The target is YdiV, an anti-FlhC(2)FlhD(4) factor from Gammaproteobacteria. Its binding site combines an exposed strand edge with neighbouring helices, and the binder is a 119-residue nanobody (VHH).

Target sequence: MELLKLHPSLVRNIEKRTENQLLVQSLVEACAGTPTQVYATGVRSRGEWQTLIKRGVAGGQGDFFASSQPLDTNVKKYSQRYSV

Starting binder sequence: ELQLVESGGGLVQAGGSLTVSCAASGDGVSEATFGWSRQAPGKERELVAEIDSDGNTSYADTVKGRFTISRDNAKNTLYLQMNSLKPEDTAMYYCAAIQKSEDTARVHWGQGTQVTVSG

Predicted complex (target, then binder):
């Protein structure tokens, strides 16, 4: 299995950017029936994620999915986070 | 790895009923949210119904009152009962599973099963 990762600049505000939506859909269609799957990175919002799912992506990564509140950090375990 | 296999598609007359099935296997099946999506030629993929691990369901307005999603956790099988079918329900129907981890989500899609409504 291989991943075609979408750069955060393509994903940013994609719900408002029709050209980017069409590009993502074309990439998904081109990869259909191949071992390659389209995967988004830099997903920050529900709107971005819902748009990507509608266009057929196979997964995503970004702060939207974090369970530990990565954006609001009272820098808990500061040295552990920093060193990893 | 989670795998999904749809079955039960076919040709049916308008006004008729059909049930499609999705057999799920692999790690994380019990915790996933499952759904059915559909795509007609030349149209964008549409979420039809979904069911979470607690059994809560939701439906697209276009199918409410006609379609019922269910899951059999003992068999790891997802069902979509479709009643009062219309020609505009014609589409490839895909089973999907969404699995989340720390900062990622994976969507697992099946290969699809064709539903064709004539009349």
């Amino acid at each position: 299995m291989e991943l075609l990762k979408l750069h955060p600049s393509l994903v940013r505000n994609i719900e408002k950017r029709t050209e980017n939506q069409l590009l993502v859909q074309s990439l998904v269609e081109a990869c259909a029936g191949t071992p390659t799957q389209v995967y988004a990175t830099g997903v920050r919002s529900r709107g971005e994620w819902q748009t990507l799912i509608k266009r057929g992506v196979a997964g995503g990564q970004g702060d939207f999915f974090a369970s530990s509140q990565p954006l609001d950090t009272n820098v808990k375990k500061y040295s552990q986070r920093y060193s990893v | 790895e989670l795998q999904l296999v749809e079955s039960g598609g076919g040709l049916v007359q308008a006004g008729g009923s059909l049930t499609v099935s999705c057999a799920a296997s692999g790690d994380g099946v019990s915790e996933a949210t499952f759904g059915w999506s559909r795509q007609a030629p030349g149209k964008e993929r549409e979420l039809v119904a979904e069911i979470d691990s607690d059994g809560n369901t939701s439906y697209a307005d276009t199918v409410k009152g006609r379609f019922t999603i269910s899951r059999d956790n003992a068999k790891n099988t997802l069902y979509l009962q479709m009643n009062s079918l219309k020609p505009e329900d014609t589409a490839m129907y895909y089973c999907a599973a969404i699995q989340k981890s720390e900062d990622t989500a994976r969507v697992h899609w099946g290969q699809g099963t064709q539903v064709t409504v004539s009349g």

Numbering runs sequentially along each chain, without an antibody numbering scheme, and every mutation is in the binder. All structures and binding effects here are computed estimates that only experiments could confirm.

At the start, the binder's CDR3 loop pairs with the target backbone to backbone: binder E102, D103, A105 and V107 hydrogen bond to target S67, G62, G60 and A58, respectively. Binder A105 rests against target W49 and F65, and binder V107 against target W49, I53 and A58. Target Q61 meets binder D103 and T104, while binder R106 reaches target Q37 and Y39. In the framework, binder E44 forms a salt bridge with target K54.

Trial 1 makes N56F in CDR2, and the variant is about level with the start in the prediction. The asparagine has no steady contact with the target, and the phenylalanine only grazes target R81 in a shifted pose. The ring probably buries too little surface to matter, and the starting design stays.

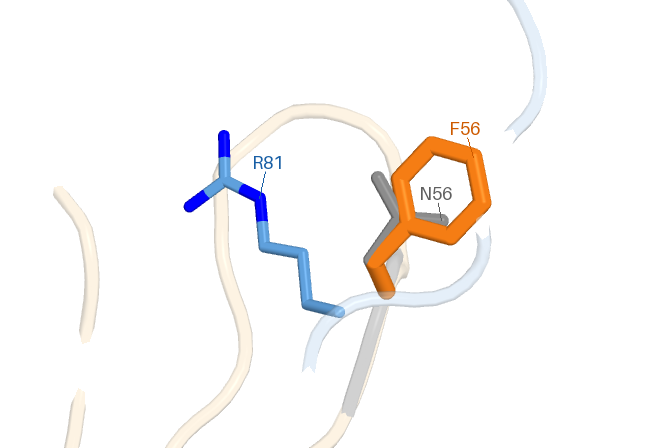
N56F near target R81, with the old binder laid onto the new pose, the old side chain in gray, the new one in orange and the target in blue. Each close-up shows one of several predicted models, with close polar atoms joined by dashes; the text follows the consensus of the predictions, so the two can differ.

Trial 2, T104A in CDR3, comes out ahead in the prediction. Alanine lies against target Q61 as threonine does, while the pose moves and binder E44 stops packing against target K54. No new contact explains the gain, though a smaller side chain may let the paired backbones settle more comfortably. T104A is carried forward.

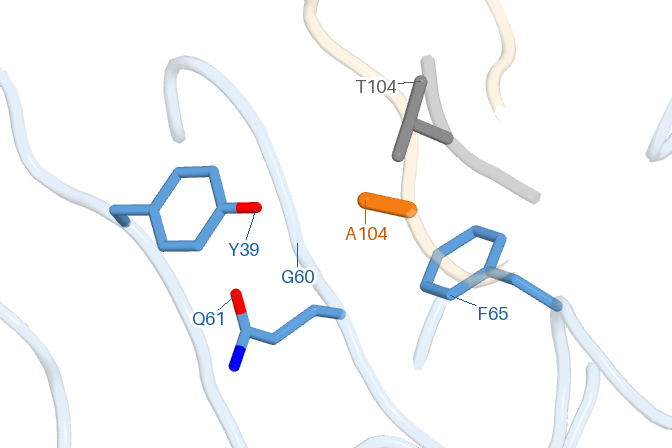
T104A among target Y39, G60, Q61 and F65.

Trial 3 introduces V107L and gives a poorer predicted binder than the best design so far. Leucine keeps valine's contacts with target W49, I53 and A58, including the backbone hydrogen bond, but the pose shifts. Since both residues are hydrophobic, shape is the likely issue: the longer leucine may fit less well than the compact, beta-branched valine.

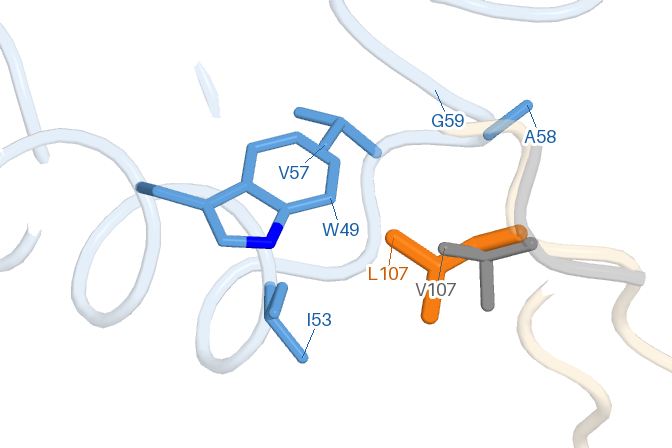
V107L beside target W49, I53 and A58.

With A104G in trial 4, predicted binding is essentially unchanged. Alanine's packing against target Q61 gives way to glancing contact with target G60, Q61 and F65. The methyl group seems to contribute little, suggesting that smallness matters more here than packing. Alanine is retained.

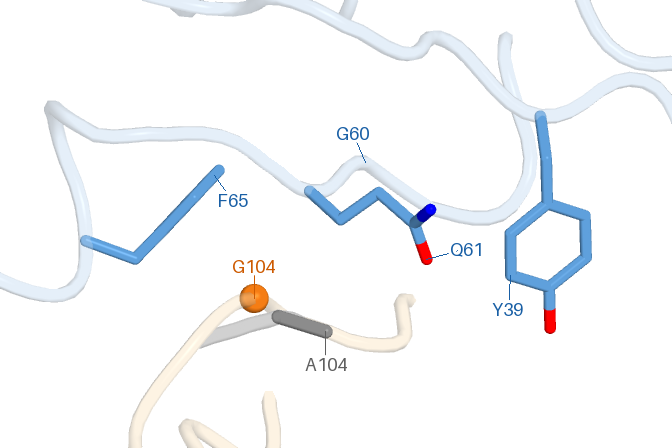
A104G next to target Y39, G60, Q61 and F65.

Trial 5 tests R106W, which comes out behind in the prediction. Arginine hydrogen bonds to target Q37 and the backbone of target A58, whereas tryptophan spreads over target L3, Y39, A58 and G59 without either bond. The pose changes, and binder W109 loses its hydrogen bond to the backbone of target V57. Broader packing apparently cannot make up for these polar links.

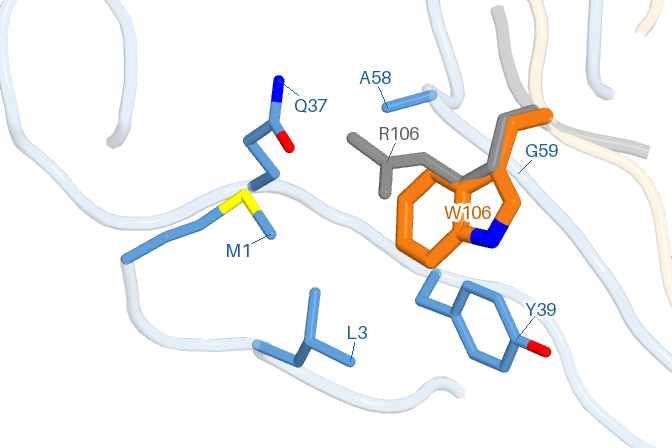
R106W with target L3, Q37, Y39, A58 and G59.

In trial 6, K100I+V107L is a poorer predicted binder. Neither lysine nor isoleucine at binder position 100 holds a steady contact. In the altered pose, leucine at 107 still meets target I53 and A58 but lacks valine's contact with target W49. The result agrees with V107L alone and leaves the effect of K100I unresolved.

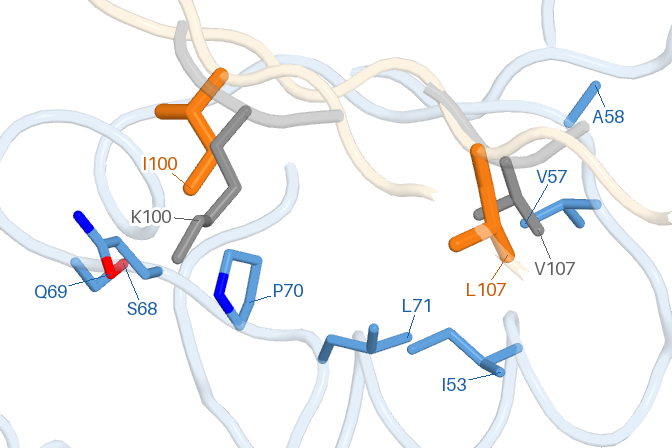
K100I+V107L with target I53, V57, A58 and S68 through L71.

Trial 7 combines K100Y+A105T and falls behind in the prediction. Tyrosine replaces an unengaged lysine but only brushes target Y78 and Y82. Threonine keeps alanine's contacts with target W49, F65 and G60. As the binder moves, its E44 regains packing against target K54 and its V107 loses packing against target A58. A hydroxyl may be poorly suited to the aromatic patch, but neither mutation is isolated.

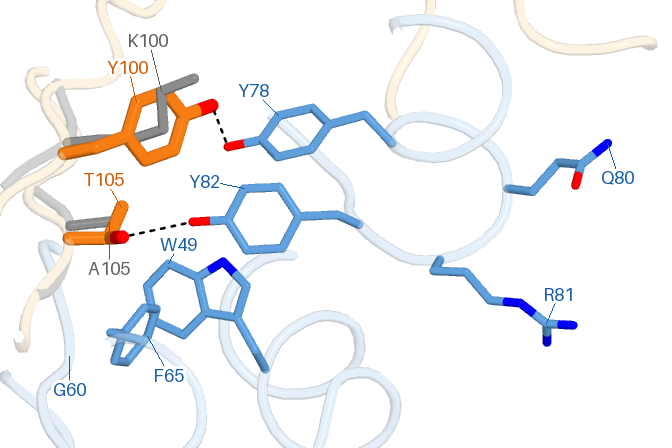
K100Y+A105T with target W49, F65, Y78 and Y82.

Trial 8 makes A105L, and the result is a better predicted binder. Leucine preserves the backbone bond to target G60 and the packing against target W49 and F65, and also reaches target Y82. It plausibly fills an aromatic hollow that alanine leaves partly empty. The pose adjusts: binder E44 packs against target K54, binder E50 hydrogen bonds to target S79, and binder K100 bonds to the backbone of target F65. The best design so far is now T104A+A105L.

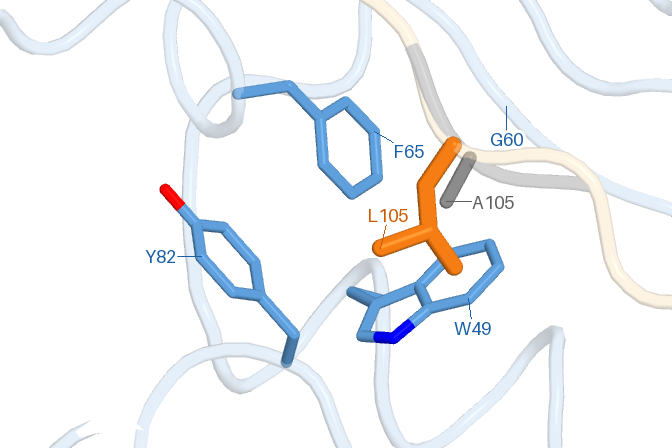
A105L among target W49, G60, F65 and Y82.

Trial 9, K100Y+V107Y, comes out far behind in the prediction. Before the change, binder K100 engages target F65 and Y82, and binder V107 sits against target W49 and I53. The variant cannot be placed reliably, so its contacts are unknown. Crowding by tyrosine at 107 would fit the leucine results, though losing the lysine may also matter.

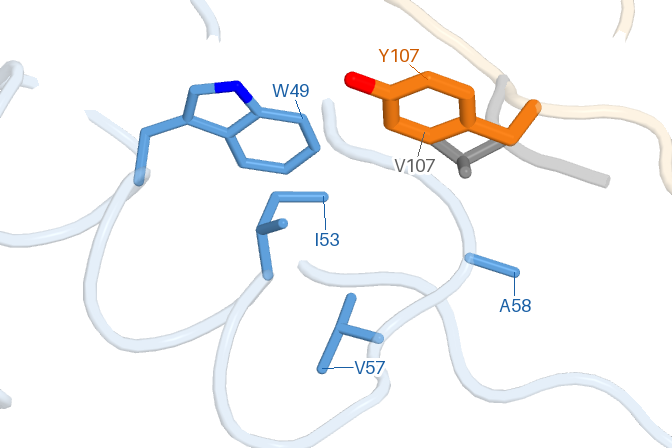
V107Y with target W49, I53, V57 and A58.

A104P+R106K, in trial 10, is a much poorer predicted binder. No dependable pose emerges to show what becomes of alanine's contact with target Q61 or arginine's bonds to target Q37 and A58. Proline restricts the backbone and could distort the paired strand, while lysine offers less reach and fewer hydrogen-bonding options than arginine. Either or both could be responsible.

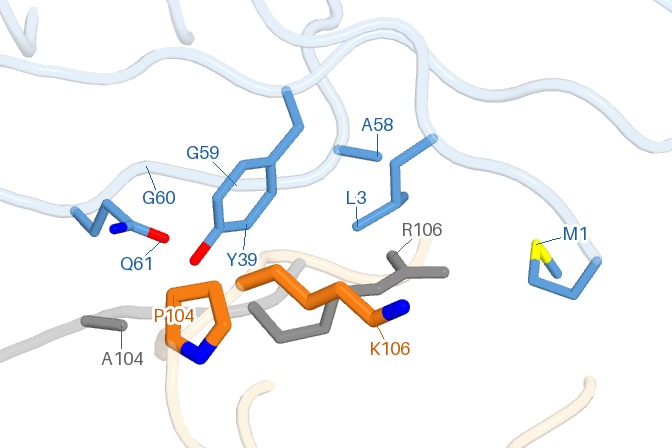
A104P+R106K laid onto the earlier design's pose, near target Y39, A58, G60 and Q61.

Trial 11 makes A104W and lands far behind in the prediction. Alanine fits against target Q61, but with tryptophan the binder has no well-defined placement. This single mutation accounts for the loss, and the likely reason is too little room for a large ring beside the paired backbones.

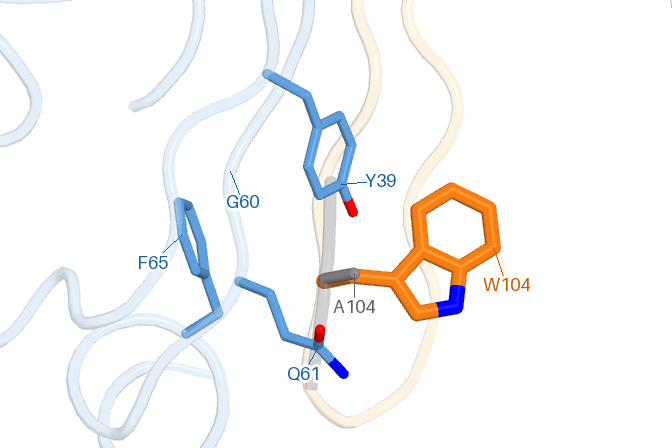
A104W with target Y39, G60, Q61 and F65.

Trial 12 pairs E102G+A104F, giving a poorer predicted binder. Glycine at 102, like glutamate, only skims target F65 and A66. Phenylalanine at 104 leans on target Y39 instead of Q61, while binder D103 gains a hydrogen bond to target Q61 and binder R106 loses packing against target A58. Bulk at 104 is again a suspect, although glycine could also loosen the loop.

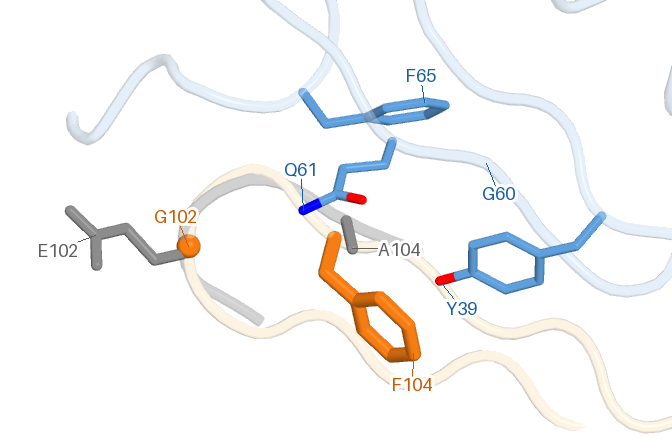
E102G+A104F near target Y39, G60, Q61 and F65.

In trial 13, D54S+L105A comes out behind in the prediction. Binder position 54 has no lasting contact in either form, while alanine at 105 gives up target W49 and Y82. In the shifted pose, binder E50 loses its bond to target S79, binder K100 trades the backbone of target F65 for that of Q69, and binder R106 stops packing against target A58. This largely reverses trial 8 and supports the value of leucine.

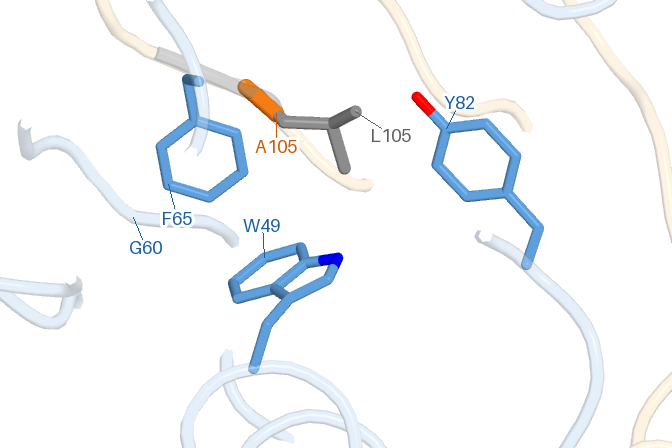
L105A beside target W49, G60, F65 and Y82.

Trial 14 introduces D103H+R106L, a far poorer predicted binder. In the best design so far, binder D103 pairs with the backbone of target G62 and touches target A66, and binder R106 bonds to target Q37 and A58. The variant's pose is too uncertain to read. Leucine cannot supply arginine's side-chain hydrogen bonds, but the histidine's share of the loss is unknown.

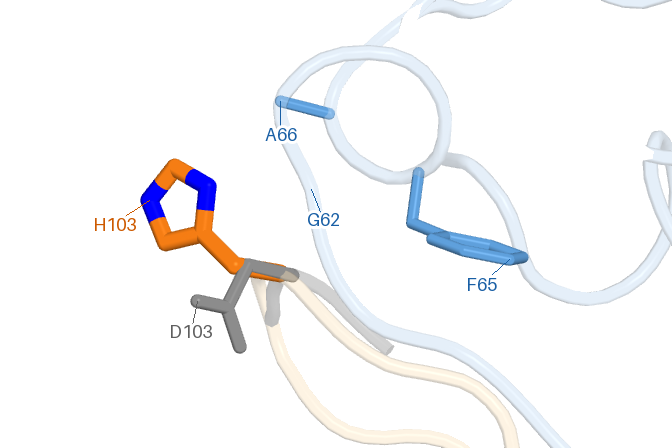
D103H near target G62, F65 and A66.

L105D, in trial 15, falls behind in the prediction. Aspartate keeps the backbone bond to target G60 and contact with target F65, but loses target W49 and Y82. The pose shifts and binder K100 lets go of target F65 and Y82, although binder E44 gains a salt bridge with target K54. A short, negatively charged side chain is probably costly to bury among aromatic rings.

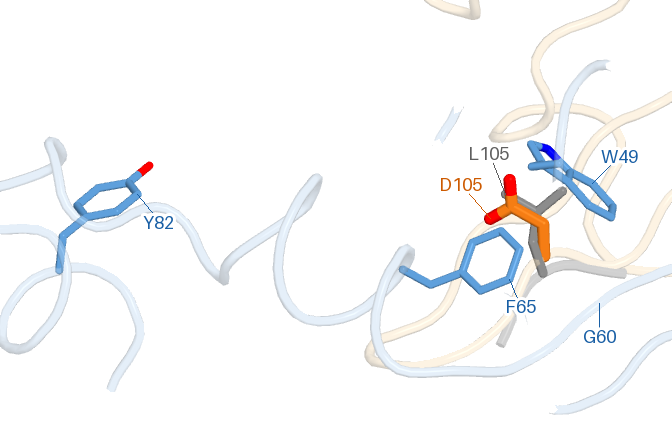
L105D among target W49, G60, F65 and Y82.

Trial 16 makes T57I+E102A and comes out ahead in the prediction. Binder position 57, in CDR2, has no steady target contact before or after, and alanine at 102 grazes target F65 and A66 just as glutamate does. The contacts do not explain the gain, and neither mutation can be credited alone. Both join T104A+A105L in the best design so far.

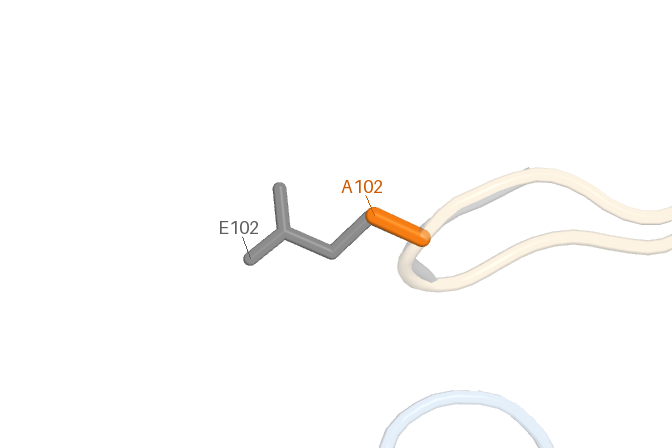
E102A, with no target residue close enough to be drawn.

Trial 17, S58T+L105K, roughly ties with that design in the prediction. Binder position 58 makes no stable contact either way. Lysine at 105 retains target W49, F65 and the G60 backbone bond but loses Y82. With the pose shifted, binder I98 parts from target V84 and binder K100 from target F65. Lysine's long hydrocarbon stem may stand in for leucine as aspartate cannot, and its positive charge may suit aromatic rings. Neither mutation is kept.

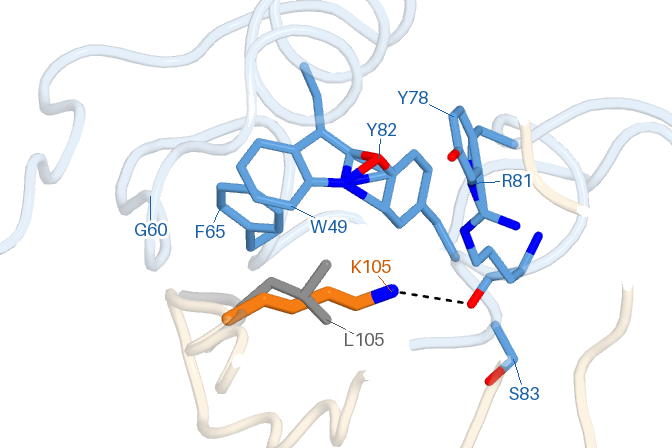
L105K with target W49, G60, F65, Y78 and Y82.

Trial 18 applies V107L to the best design so far and yields a much poorer predicted binder. Valine packs against target W49, I53, A58 and V84, whereas leucine keeps only W49, V84 and the backbone bond to A58. Binder E44 and R45 also lose contacts at target K54 and R55, despite gains between binder D103 and target Q61 and between binder R106 and target Y39. A misfit at 107 appears to disturb the neighbouring framework contacts.

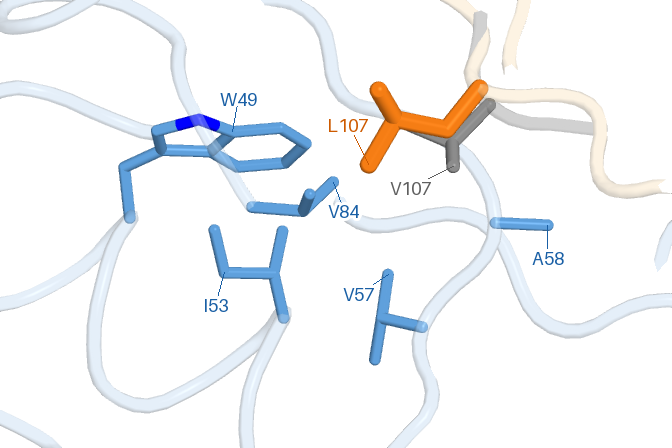
V107L among target W49, I53, A58 and V84.

The overall best design comes from trial 16. It carries T57I+E102A+T104A+A105L and is a far better predicted binder than the start, with moderate confidence in its modelled interface.

Final binder sequence: ELQLVESGGGLVQAGGSLTVSCAASGDGVSEATFGWSRQAPGKERELVAEIDSDGNISYADTVKGRFTISRDNAKNTLYLQMNSLKPEDTAMYYCAAIQKSADALRVHWGQGTQVTVSG

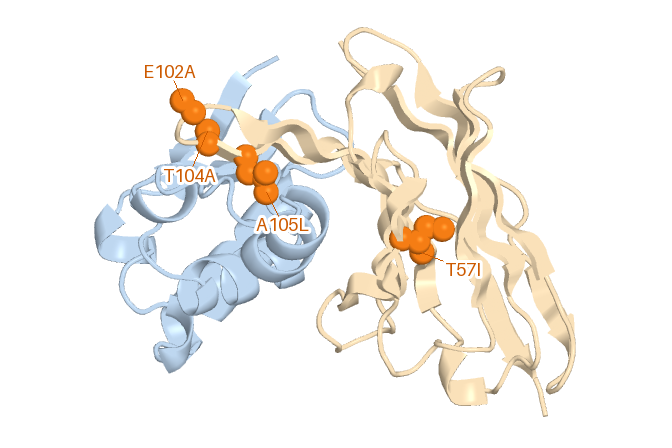
The whole final complex, with the target in pale blue, the binder in pale orange and the side chains that differ from the start as orange spheres.

Against this target, the predictions favor a CDR3 that pairs with the exposed backbone, with binder positions 103, 105 and 107 bonded to target G62, G60 and A58. Around this core, binder K100 lies against target F65, Y78 and Y82, binder E44 and R45 hold the patch at target K54 and R55, binder E50 bonds to target S79 and V84, and binder W109 covers target I53, G56 and V84.

The side chains along the paired stretch have different needs. Position 104 does best small, as alanine or glycine. Position 105 favors a longer aliphatic chain against target W49, F65 and Y82, with leucine reaching all three and lysine apparently tolerated. Position 106 favors arginine with its hydrogen bonds, and position 107 the compact valine. The predictions argue against large rings at 104, alanine or aspartate in place of leucine at 105, trading the polar bonds at 106 for hydrophobic bulk, and enlarging 107 even as far as leucine.